A lone tyrosine stands out in a mostly helical patch, rich in alanine and other aliphatic residues, on a GOLPH3/VPS74 family protein from Cellulosimicrobium cellulans. That protein is the target here, and the binder is a nanobody. Every structure and outcome below is computed with a structural model, so each is plausible but unmeasured.

Target sequence: MLILEDYLLLTLDDATGKAVVDSSYREQVAAGALLVELALLGRADLAGDGDGGRVGRIVVRDASPTGNGLLDEALDVVRSKEGAKPKALVGPIAKLKPAARAVASLADRGVLRREEGRVLGIFPTTRWPAADSRHEDAVRGDLWRVLVGGEQPGERTAALVAILAATGQAGRV

Starting nanobody: QVQLQESGGGLVQAGGSLRLSCAASGSISNFLSLTWYRQAPGKQREWVATMLLGFLELYASSVEGRFTLSRDNAKNTVYLQMNSLKPEDTAVYYCNLILGSSIYWGQGTQVTVSS

Predicted complex (target, then binder):
């Protein structure tokens, strides 16, 4: 499971299958989640004093494939922007539609289900209710132990808290 | 352990500018996130902006285009530049830092925008 996938599971309303987060930000947040995961996997970083470039610019630490197609596409964007300011990554990665692709992937894997419907009897809509909530429930349990119980988070849980905080969603989970 | 100190708040006329600082007592070069929240009297705490992974800048729609994050690595400080301020921006502004697996809060700084 990608960090992006955990974020999407937590921020979709289980009963309605609708996103709780404004759709205009969803792909930007998804780009952020992919970048967080690339950083935790040791693929991407920011230049420090010893890197020979300008401090705070994009550096690729390891260009090897991650084994995930979406992450590898995001890594390709990171490689193409090496040496640039990090904010230059958000637009190009968001254009990959990572949130929409991740939701579809979760449905293909039986975690969500695709539900076609209509509004006003004629306008098609698509909803993504939970088909299997067991992983989402486990992730919520981990978050609760950290946010309420005071446990020290692992790297993945800390990253998820940061992304939820970045969209104002930490209190809703 | 890291301590956070917000500063730069104050009283300003609508349309004016302020720069808030969130200064850490130790190195934050590798922070996971630094987030600004604000809370007006009688309101729930509201997300304002986040610098994720030390570089990815995300903004609430209410402030996008008016507020800008930046950092000074030498001073272990993240800034929130607030331009075109409106009375509805009046609040106590808090910074939150996630560094490694630890979560830190500052005490807040008051911003008051008069009409």
């Amino acid at each position: 499971m990608l960090i992006l996938e955990d974020y999407l599971l937590l921020t979709l309303d289980d009963a309605t299958g609708k996103a709780v987060v404004d759709s205009s930000y969803r792909e930007q947040v998804a780009a952020g989640a992919l970048l967080v995961e690339l950083a935790l996997l040791g693929r991407a970083d920011l230049a420090g004093d010893g890197d020979g470039g300008r401090v705070g610019r994009i550096v690729v630490r390891d260009a090897s494939p991650t084994g995930n197609g979406l992450l590898d596409e995001a890594l390709d964007v990171v490689r193409s922007k090496e040496g640039a300011k990090p904010k230059a990554l958000v637009g190009p990665i968001a254009k990959l539609k990572p949130a929409a692709r991740a939701v579809a992937s979760l449905a293909d894997r039986g975690v969500l289900r695709r539900e076609e419907g209509r509004v006003l009897g004629i306008f098609p809509t698509t909803r993504w209710p939970a088909a299997d909530s067991r992983h989402e429930d486990a992730v919520r349990g981990d978050l609760w132990r950290v946010l309420v119980g005071g446990e020290q988070p692992g790297e993945r849980t800390a990253a998820l808290v940061a992304i939820l905080a970045a969209t104002g969603q930490a209190g809703r989970v | 352990q890291v301590q956070l100190q917000e500063s730069g708040g104050g009283l300003v006329q609508a349309g004016g500018s302020l720069r808030l600082s969130c200064a850490a007592s130790g190195s934050i070069s590798n922070f996971l996130s630094l987030t600004w929240y604000r809370q007006a009297p009688g309101k729930q705490r509201e997300w304002v902006a986040t610098m994720l992974l030390g570089f990815l800048e995300l903004y609430a729609s209410s402030v996008e285009g008016r507020f800008t994050l930046s950092r000074d690595n030498a001073k272990n400080t993240v800034y929130l530049q607030m331009n075109s301020l409106k009375p509805e921006d009046t609040a106590v502004y808090y910074c939150n830092l996630i560094l490694g697996s630890s979560i830190y809060w500052g005490q807040g700084t008051q911003v008051t925008v008069s009409s």

Numbering runs sequentially along each chain, without an antibody scheme. Mutations are always in the binder, and each design is compared with the current lead, the best so far.

## Design 1: I98F

In CDR3, Ile98 rests against target Val161 and Ala162. What happens when I98F puts an aromatic ring there?

Result: Predicted affinity is lower, and the starting nanobody remains the current lead. The variant cannot be placed on the target with confidence. The ring is probably too bulky to fit against this helix.

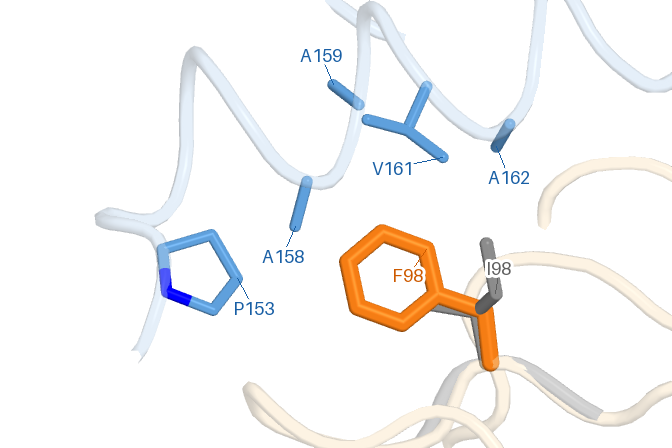
I98F laid onto the earlier pose near target Ala158, Val161 and Ala162, with the old side chain gray, the new one orange and target residues blue. Only one of the repeated predictions is pictured each time, with dashes for its possible hydrogen bonds; the description keeps to bonds found in a majority of the models.

## Design 2: G54N

Gly54, in CDR2, only grazes target Leu46. How does the design fare when G54N adds a polar side chain?

Result: The mutation is predicted to be deleterious and is dropped. No reliable binding arrangement emerges. An amide may be a poor neighbor for the nonpolar leucine.

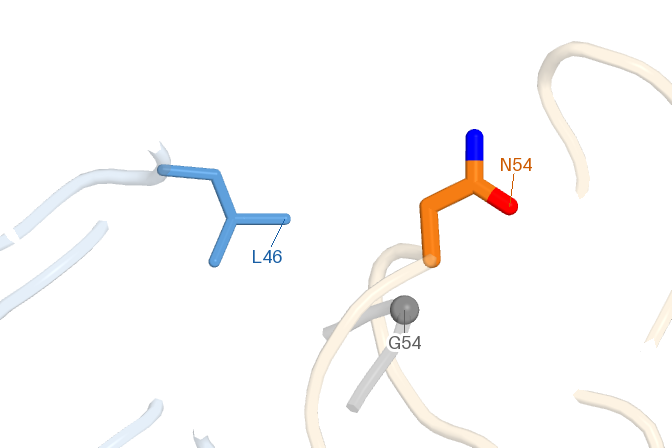
G54N beside target Leu46.

## Design 3: E57D

Glu57 of CDR2 makes marginal contact with target Lys87. What comes of E57D, which keeps the charge on a shorter side chain?

Result: Predicted affinity increases, making this the current lead. Asp57 is likewise only just within reach of the lysine, so the contacts do not explain the gain.

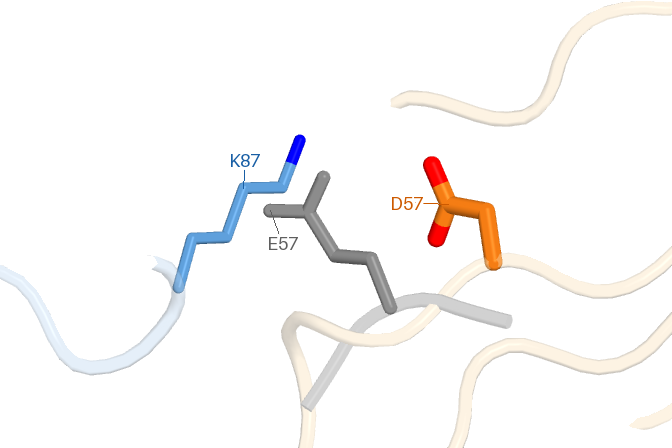
E57D beside target Lys87.

## Design 4: L58T and G100R

Leu58 in CDR2 lies against target Tyr25, the site's tyrosine, and Ala166, while Gly100 in CDR3 skims target Ala158. What do L58T and G100R do together?

Result: The pair is expected to enhance affinity greatly, and both mutations are carried forward. Thr58 stays against target Tyr25 and hydrogen-bonds to the backbone of Ala166. Arg100 lies along target Leu40 and Glu155, forming a salt bridge with the glutamate and a hydrogen bond to the backbone of Ala39. Binder Thr50 also picks up target Ala165. Alanines leave nearby backbone relatively accessible, which may suit these hydrogen-bond donors, but neither mutation can be credited alone.

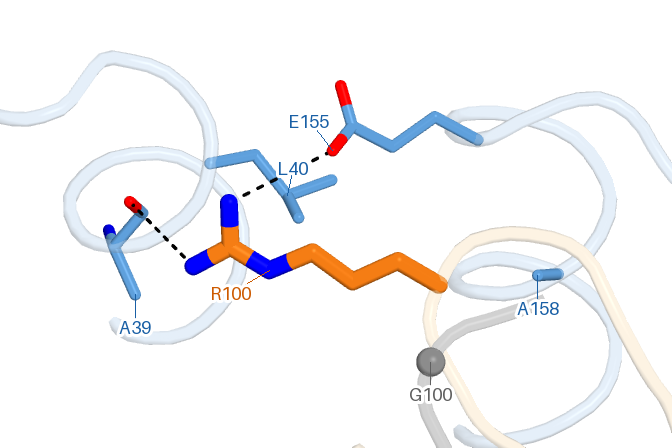
G100R with target Ala39, Leu40, Glu155 and Ala158.

## Design 5: G54P and I98V

Gly54 now brushes target Pro86 and Lys87, and Ile98 contacts target Ala158, Val161 and Ala162. What if G54P stiffens CDR2 while I98V trims a CDR3 side chain?

Result: The combination is predicted to be neutral and is not kept. Pro54 meets target Leu46 and Pro86, while Val98 retains only target Ala158. Binder Leu52 and Ile103 gain nonpolar contacts, but Arg100 loses its backbone hydrogen bond. The gains and losses may cancel.

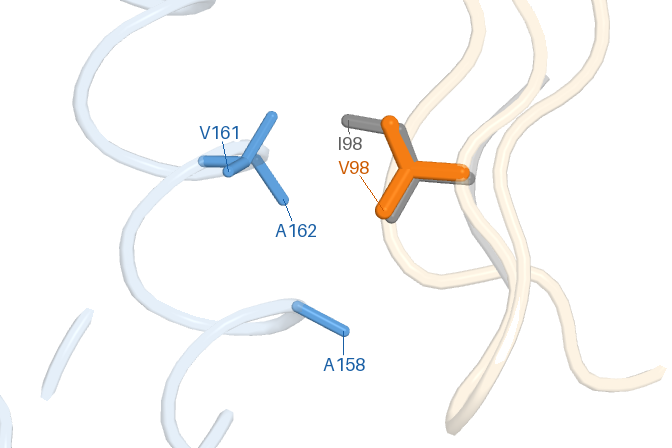
I98V with target Ala158, Val161 and Ala162.

## Design 6: R100H

Arg100 engages target Ala39, Leu40 and Glu155. What is the effect of exchanging it for a compact ring through R100H?

Result: Predicted affinity decreases, so arginine stays. His100 gives up those interactions and hardly reaches target Ala158, while CDR2 contacts reshuffle. Shorter and mostly uncharged, histidine seems unable to span the same gap.

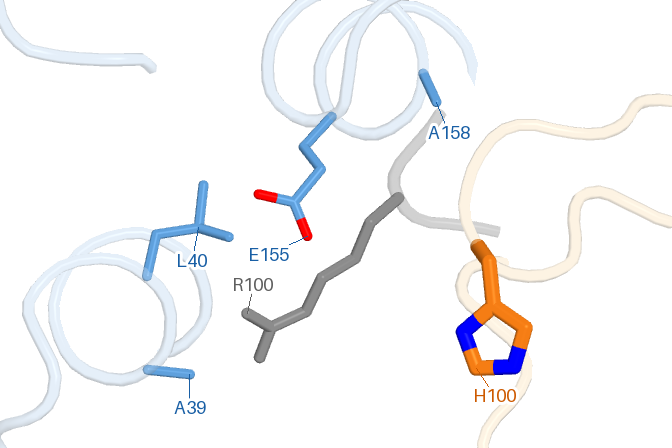
R100H with target Ala39, Leu40, Glu155 and Ala158.

## Design 7: I98V and S101N

Ile98 sits on target Ala158, Val161 and Ala162, and Ser101 lightly touches target Gln152, Pro153 and Ala158. How does I98V fare when paired with S101N?

Result: Predicted affinity is higher, and this design becomes the current lead. Val98 keeps both alanines, binder Ile103 takes over target Val161, and the backbone of binder Tyr59 regains a hydrogen bond to target Tyr25. Asn101 remains peripheral. The smaller valine may let CDR3 settle better, although it brings no net gain alongside G54P and its own share is uncertain.

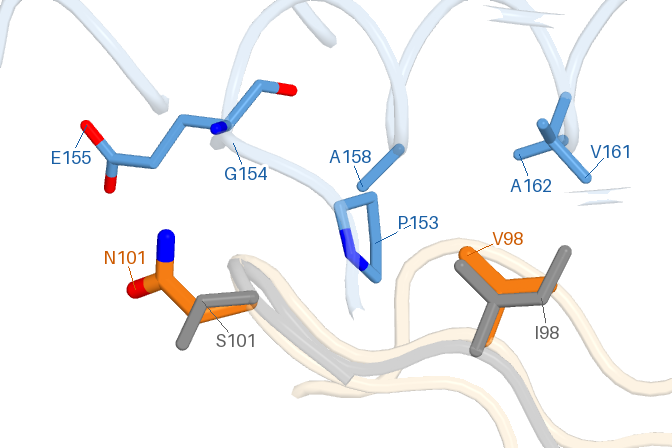
I98V and S101N with target Pro153, Glu155, Ala158, Val161 and Ala162.

## Design 8: F55L and R100D

Phe55 of CDR2 nestles among target Leu35, Pro86, Lys87 and Val90, and Arg100 pairs with target Glu155. What follows from F55L plus the charge reversal R100D?

Result: Predicted affinity is about the same, and the current lead stands. Leu55 keeps those neighbors except Lys87, while Asp100 sits near the like-charged target Glu155. The contacts do not explain why this costs so little. Leucine may compensate, or the salt bridge may matter less than it appears to.

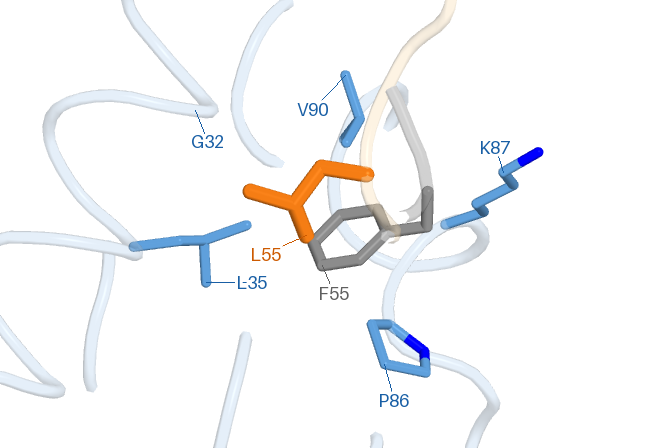
F55L with target Leu35, Pro86, Lys87 and Val90.

## Design 9: L52Y and T58V

Leu52 of CDR2 covers target Gly32, Ala162 and Ala166, and Thr58 touches target Tyr25 while bonding to the Ala166 backbone. How do L52Y and T58V change things?

Result: They are expected to reduce affinity and are discarded. Tyr52 adds target Val29, Ile163 and a hydrogen bond to the Ala33 backbone. Val58 stays in contact but has no hydroxyl to bond with, and binder Leu53 and Phe55 leave target Leu35. The lost bond or crowding by tyrosine could outweigh the new contacts.

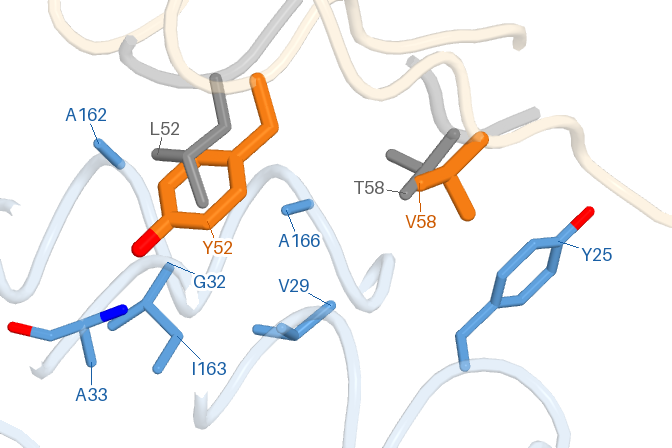
L52Y and T58V with target Tyr25, Val29, Gly32, Ala33, Ile163 and Ala166.

## Design 10: L53G and N101S

Leu53 of CDR2 leans on target Leu35 and Val36, and Asn101 skirts target Gln152 through Glu155. What happens with L53G and the reversion N101S?

Result: This pair is predicted to be neutral and is not adopted. Gly53 has no lasting contact, and Ser101 stays marginal. Binder Asp57 gains a salt bridge to target Lys87, and Arg100 bonds backbone to backbone with target Glu155, perhaps offsetting the missing leucine.

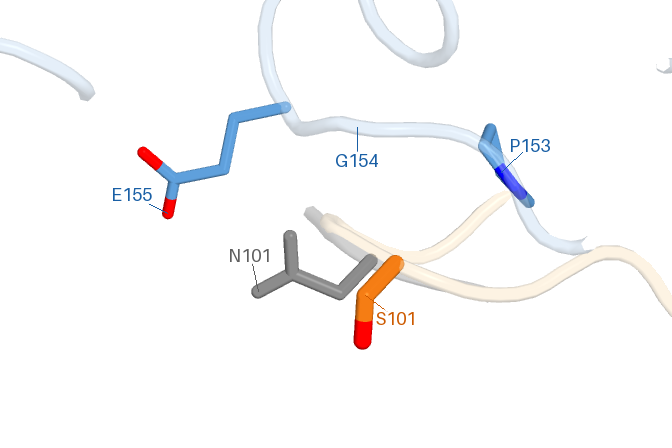
N101S near target Pro153, Gly154 and Glu155.

## Design 11: T50N and F55R

Thr50 of CDR2 touches target Ala165 and Ala166 and hydrogen-bonds to the former's backbone, while Phe55 contacts target Leu35, Pro86, Lys87 and Val90. What do T50N and F55R bring?

Result: Predicted affinity decreases, and neither is kept. Asn50 touches both alanines without the hydrogen bond, Arg55 holds only target Pro86, and binder Thr58 and Tyr59 release target Tyr25. Both the missing bond and a charge in a largely nonpolar patch are plausible causes.

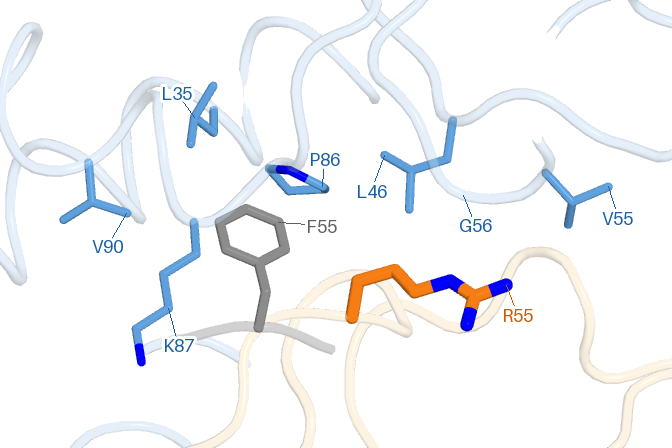
F55R with target Leu35, Leu46, Pro86, Lys87 and Val90.

## Design 12: L32V and L56R

Leu32 in CDR1 rests on target Ala158 and Ala159, and Leu56 in CDR2 on target Val90. How does the interface respond to L32V and L56R?

Result: Predicted affinity is much lower, leaving the current lead in place. The nanobody adopts a different pose, with Val32 against target Leu40 and Arg56 grazing target Lys87. One or both leucines probably help fix its orientation.

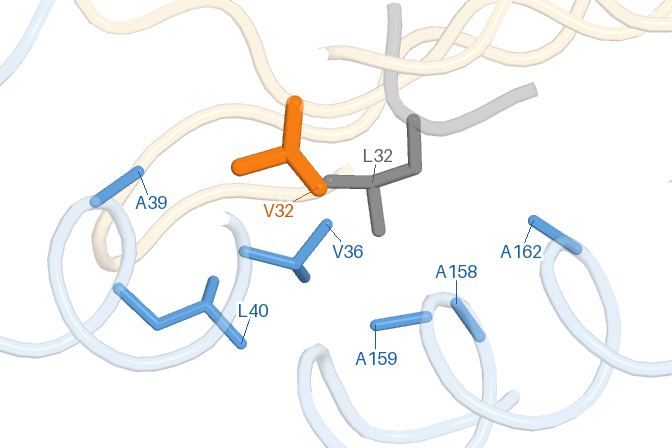
L32V with target Val36, Leu40, Ala158 and Ala159.

## Design 13: T50F and N101I

Thr50 bonds to the backbone of target Ala165, while Asn101 hovers by the target's Pro153 loop. What if T50F and N101I make both hydrophobic?

Result: The mutations are predicted to be strongly deleterious and are rejected. There is no trustworthy pose to inspect. A phenyl ring may not fit where threonine approaches the backbone, though Ile101 could contribute.

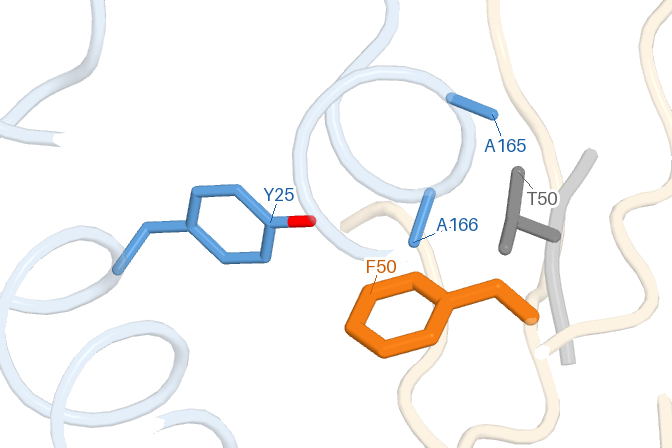
T50F with target Tyr25, Ala165 and Ala166.

## Design 14: V98I and R100G

Val98 contacts target Ala158 and Ala162, and Arg100 reaches target Ala39, Leu40 and Glu155. What comes of restoring the starting residues with V98I and R100G?

Result: This is expected to reduce affinity sharply, so the current lead holds. Ile98 meets target Val161 and Ala162, Gly100 merely skims target Ala158, and binder Leu52, Leu53 and Leu56 shed contacts. Losing arginine's reach likely contributes, as with R100H, but its effect is not isolated here.

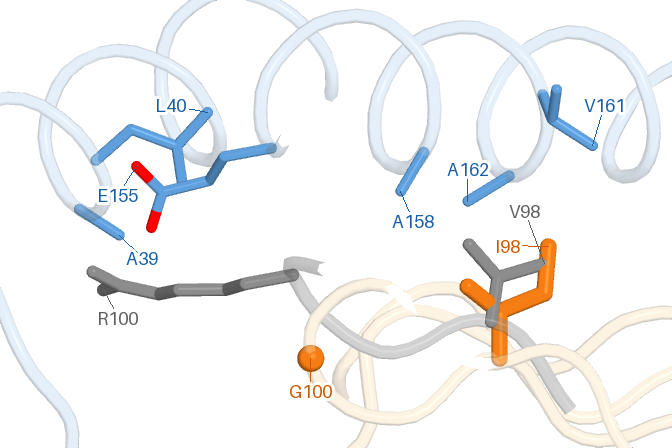
R100G and V98I with target Ala39, Leu40, Glu155, Val161 and Ala162.

## Design 15: L52Y and V98M

Leu52 lies over target Gly32, Ala162 and Ala166, and Val98 over target Ala158 and Ala162. What happens when L52Y and V98M enlarge both?

Result: Predicted affinity decreases steeply, and the pair is set aside. The binding mode is too uncertain to interpret. Crowding around target Ala162 would be consistent with I98F and the earlier Tyr52 design.

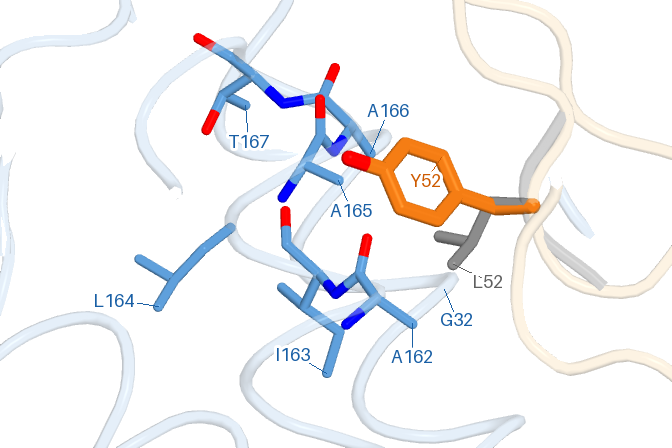
L52Y laid onto the earlier pose near target Gly32, Ala162, Ile163 and Ala166.

## Design 16: T35N and S102I

Thr35 in CDR1 scarcely meets target Ala165, and Ser102 in CDR3 just brushes target Pro153. What is the effect of T35N and S102I?

Result: Together they are predicted to be deleterious and are not retained. Both new residues remain marginal. Binder Val98 gains target Val161, but binder Leu52, Leu53 and Ile103 lose contacts, suggesting an indirect effect on how the loops sit.

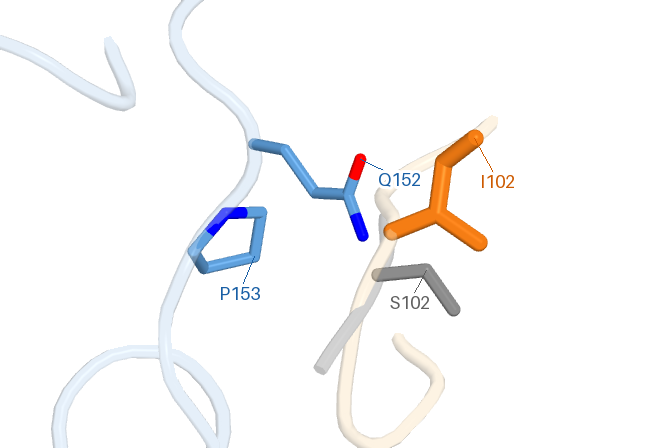
S102I near target Gln152 and Pro153.

## Design 17: T50L and L56T

Thr50 hydrogen-bonds to the backbone of target Ala165, and Leu56 presses on target Val90. How does the design fare when T50L and L56T swap these side chains?

Result: Predicted affinity is far lower, and the swap is dropped. The binder shifts, with Leu50 on target Ala162, Ala165 and Ala166 and Thr56 only grazing target Lys87. Framework Trp47 loses target Thr167 and Gly168. Extra bulk without a hydroxyl at 50, less nonpolar surface at 56, or both may unseat it.

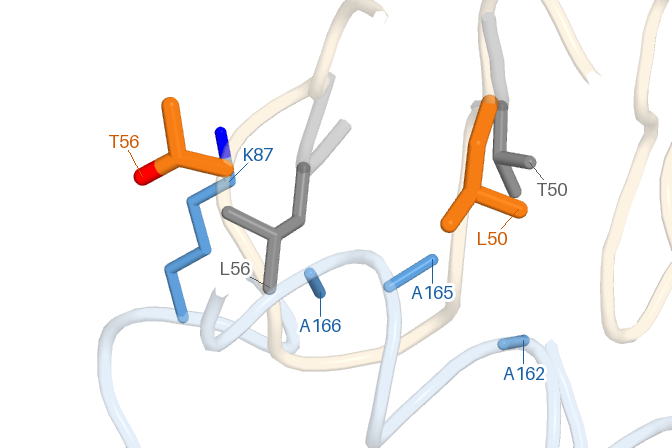
T50L and L56T, with the old binder laid onto the new pose, near target Lys87, Ala162, Ala165 and Ala166.

## Which design comes out best?

Design 7 does, carrying E57D, L58T, I98V, G100R and S101N. Its predicted affinity is far higher than the starting nanobody's, and its interface is modelled with confidence.

Final sequence: QVQLQESGGGLVQAGGSLRLSCAASGSISNFLSLTWYRQAPGKQREWVATMLLGFLDTYASSVEGRFTLSRDNAKNTVYLQMNSLKPEDTAVYYCNLVLRNSIYWGQGTQVTVSS

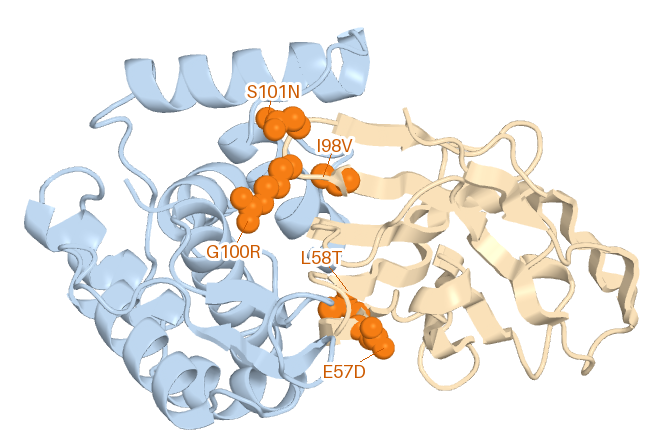
The final complex, with the target pale blue, the binder pale orange and side chains that differ from the start as orange spheres.

## What does this target want from a binder?

The predictions favor modest aliphatic side chains against the target's alanine-rich helix: Leu32, Leu52 and Val98. Binder Ser33, Trp47 and Ile103 also line this stretch, though they are untested. Toward target Val90, the preference is for hydrophobic residues, with Leu at binder position 56 and Phe, or possibly Leu, at 55.

They also favor small hydrogen-bond donors, Thr50 and Thr58, at the backbone of target Ala165 and Ala166. The long Arg100 suits the gap between target Ala39 and Glu155, although the neutral design containing Asp100 suggests its charge is not indispensable. Asp is preferred to Glu at binder position 57, for no evident reason.

The predictions argue against extra bulk at binder positions 50, 52 and 98, polar or charged replacements at 55 and 56, Asn at 54, and His or Gly at 100. Most of these lessons come from paired mutations, so they are firmer for the combinations than for any single residue.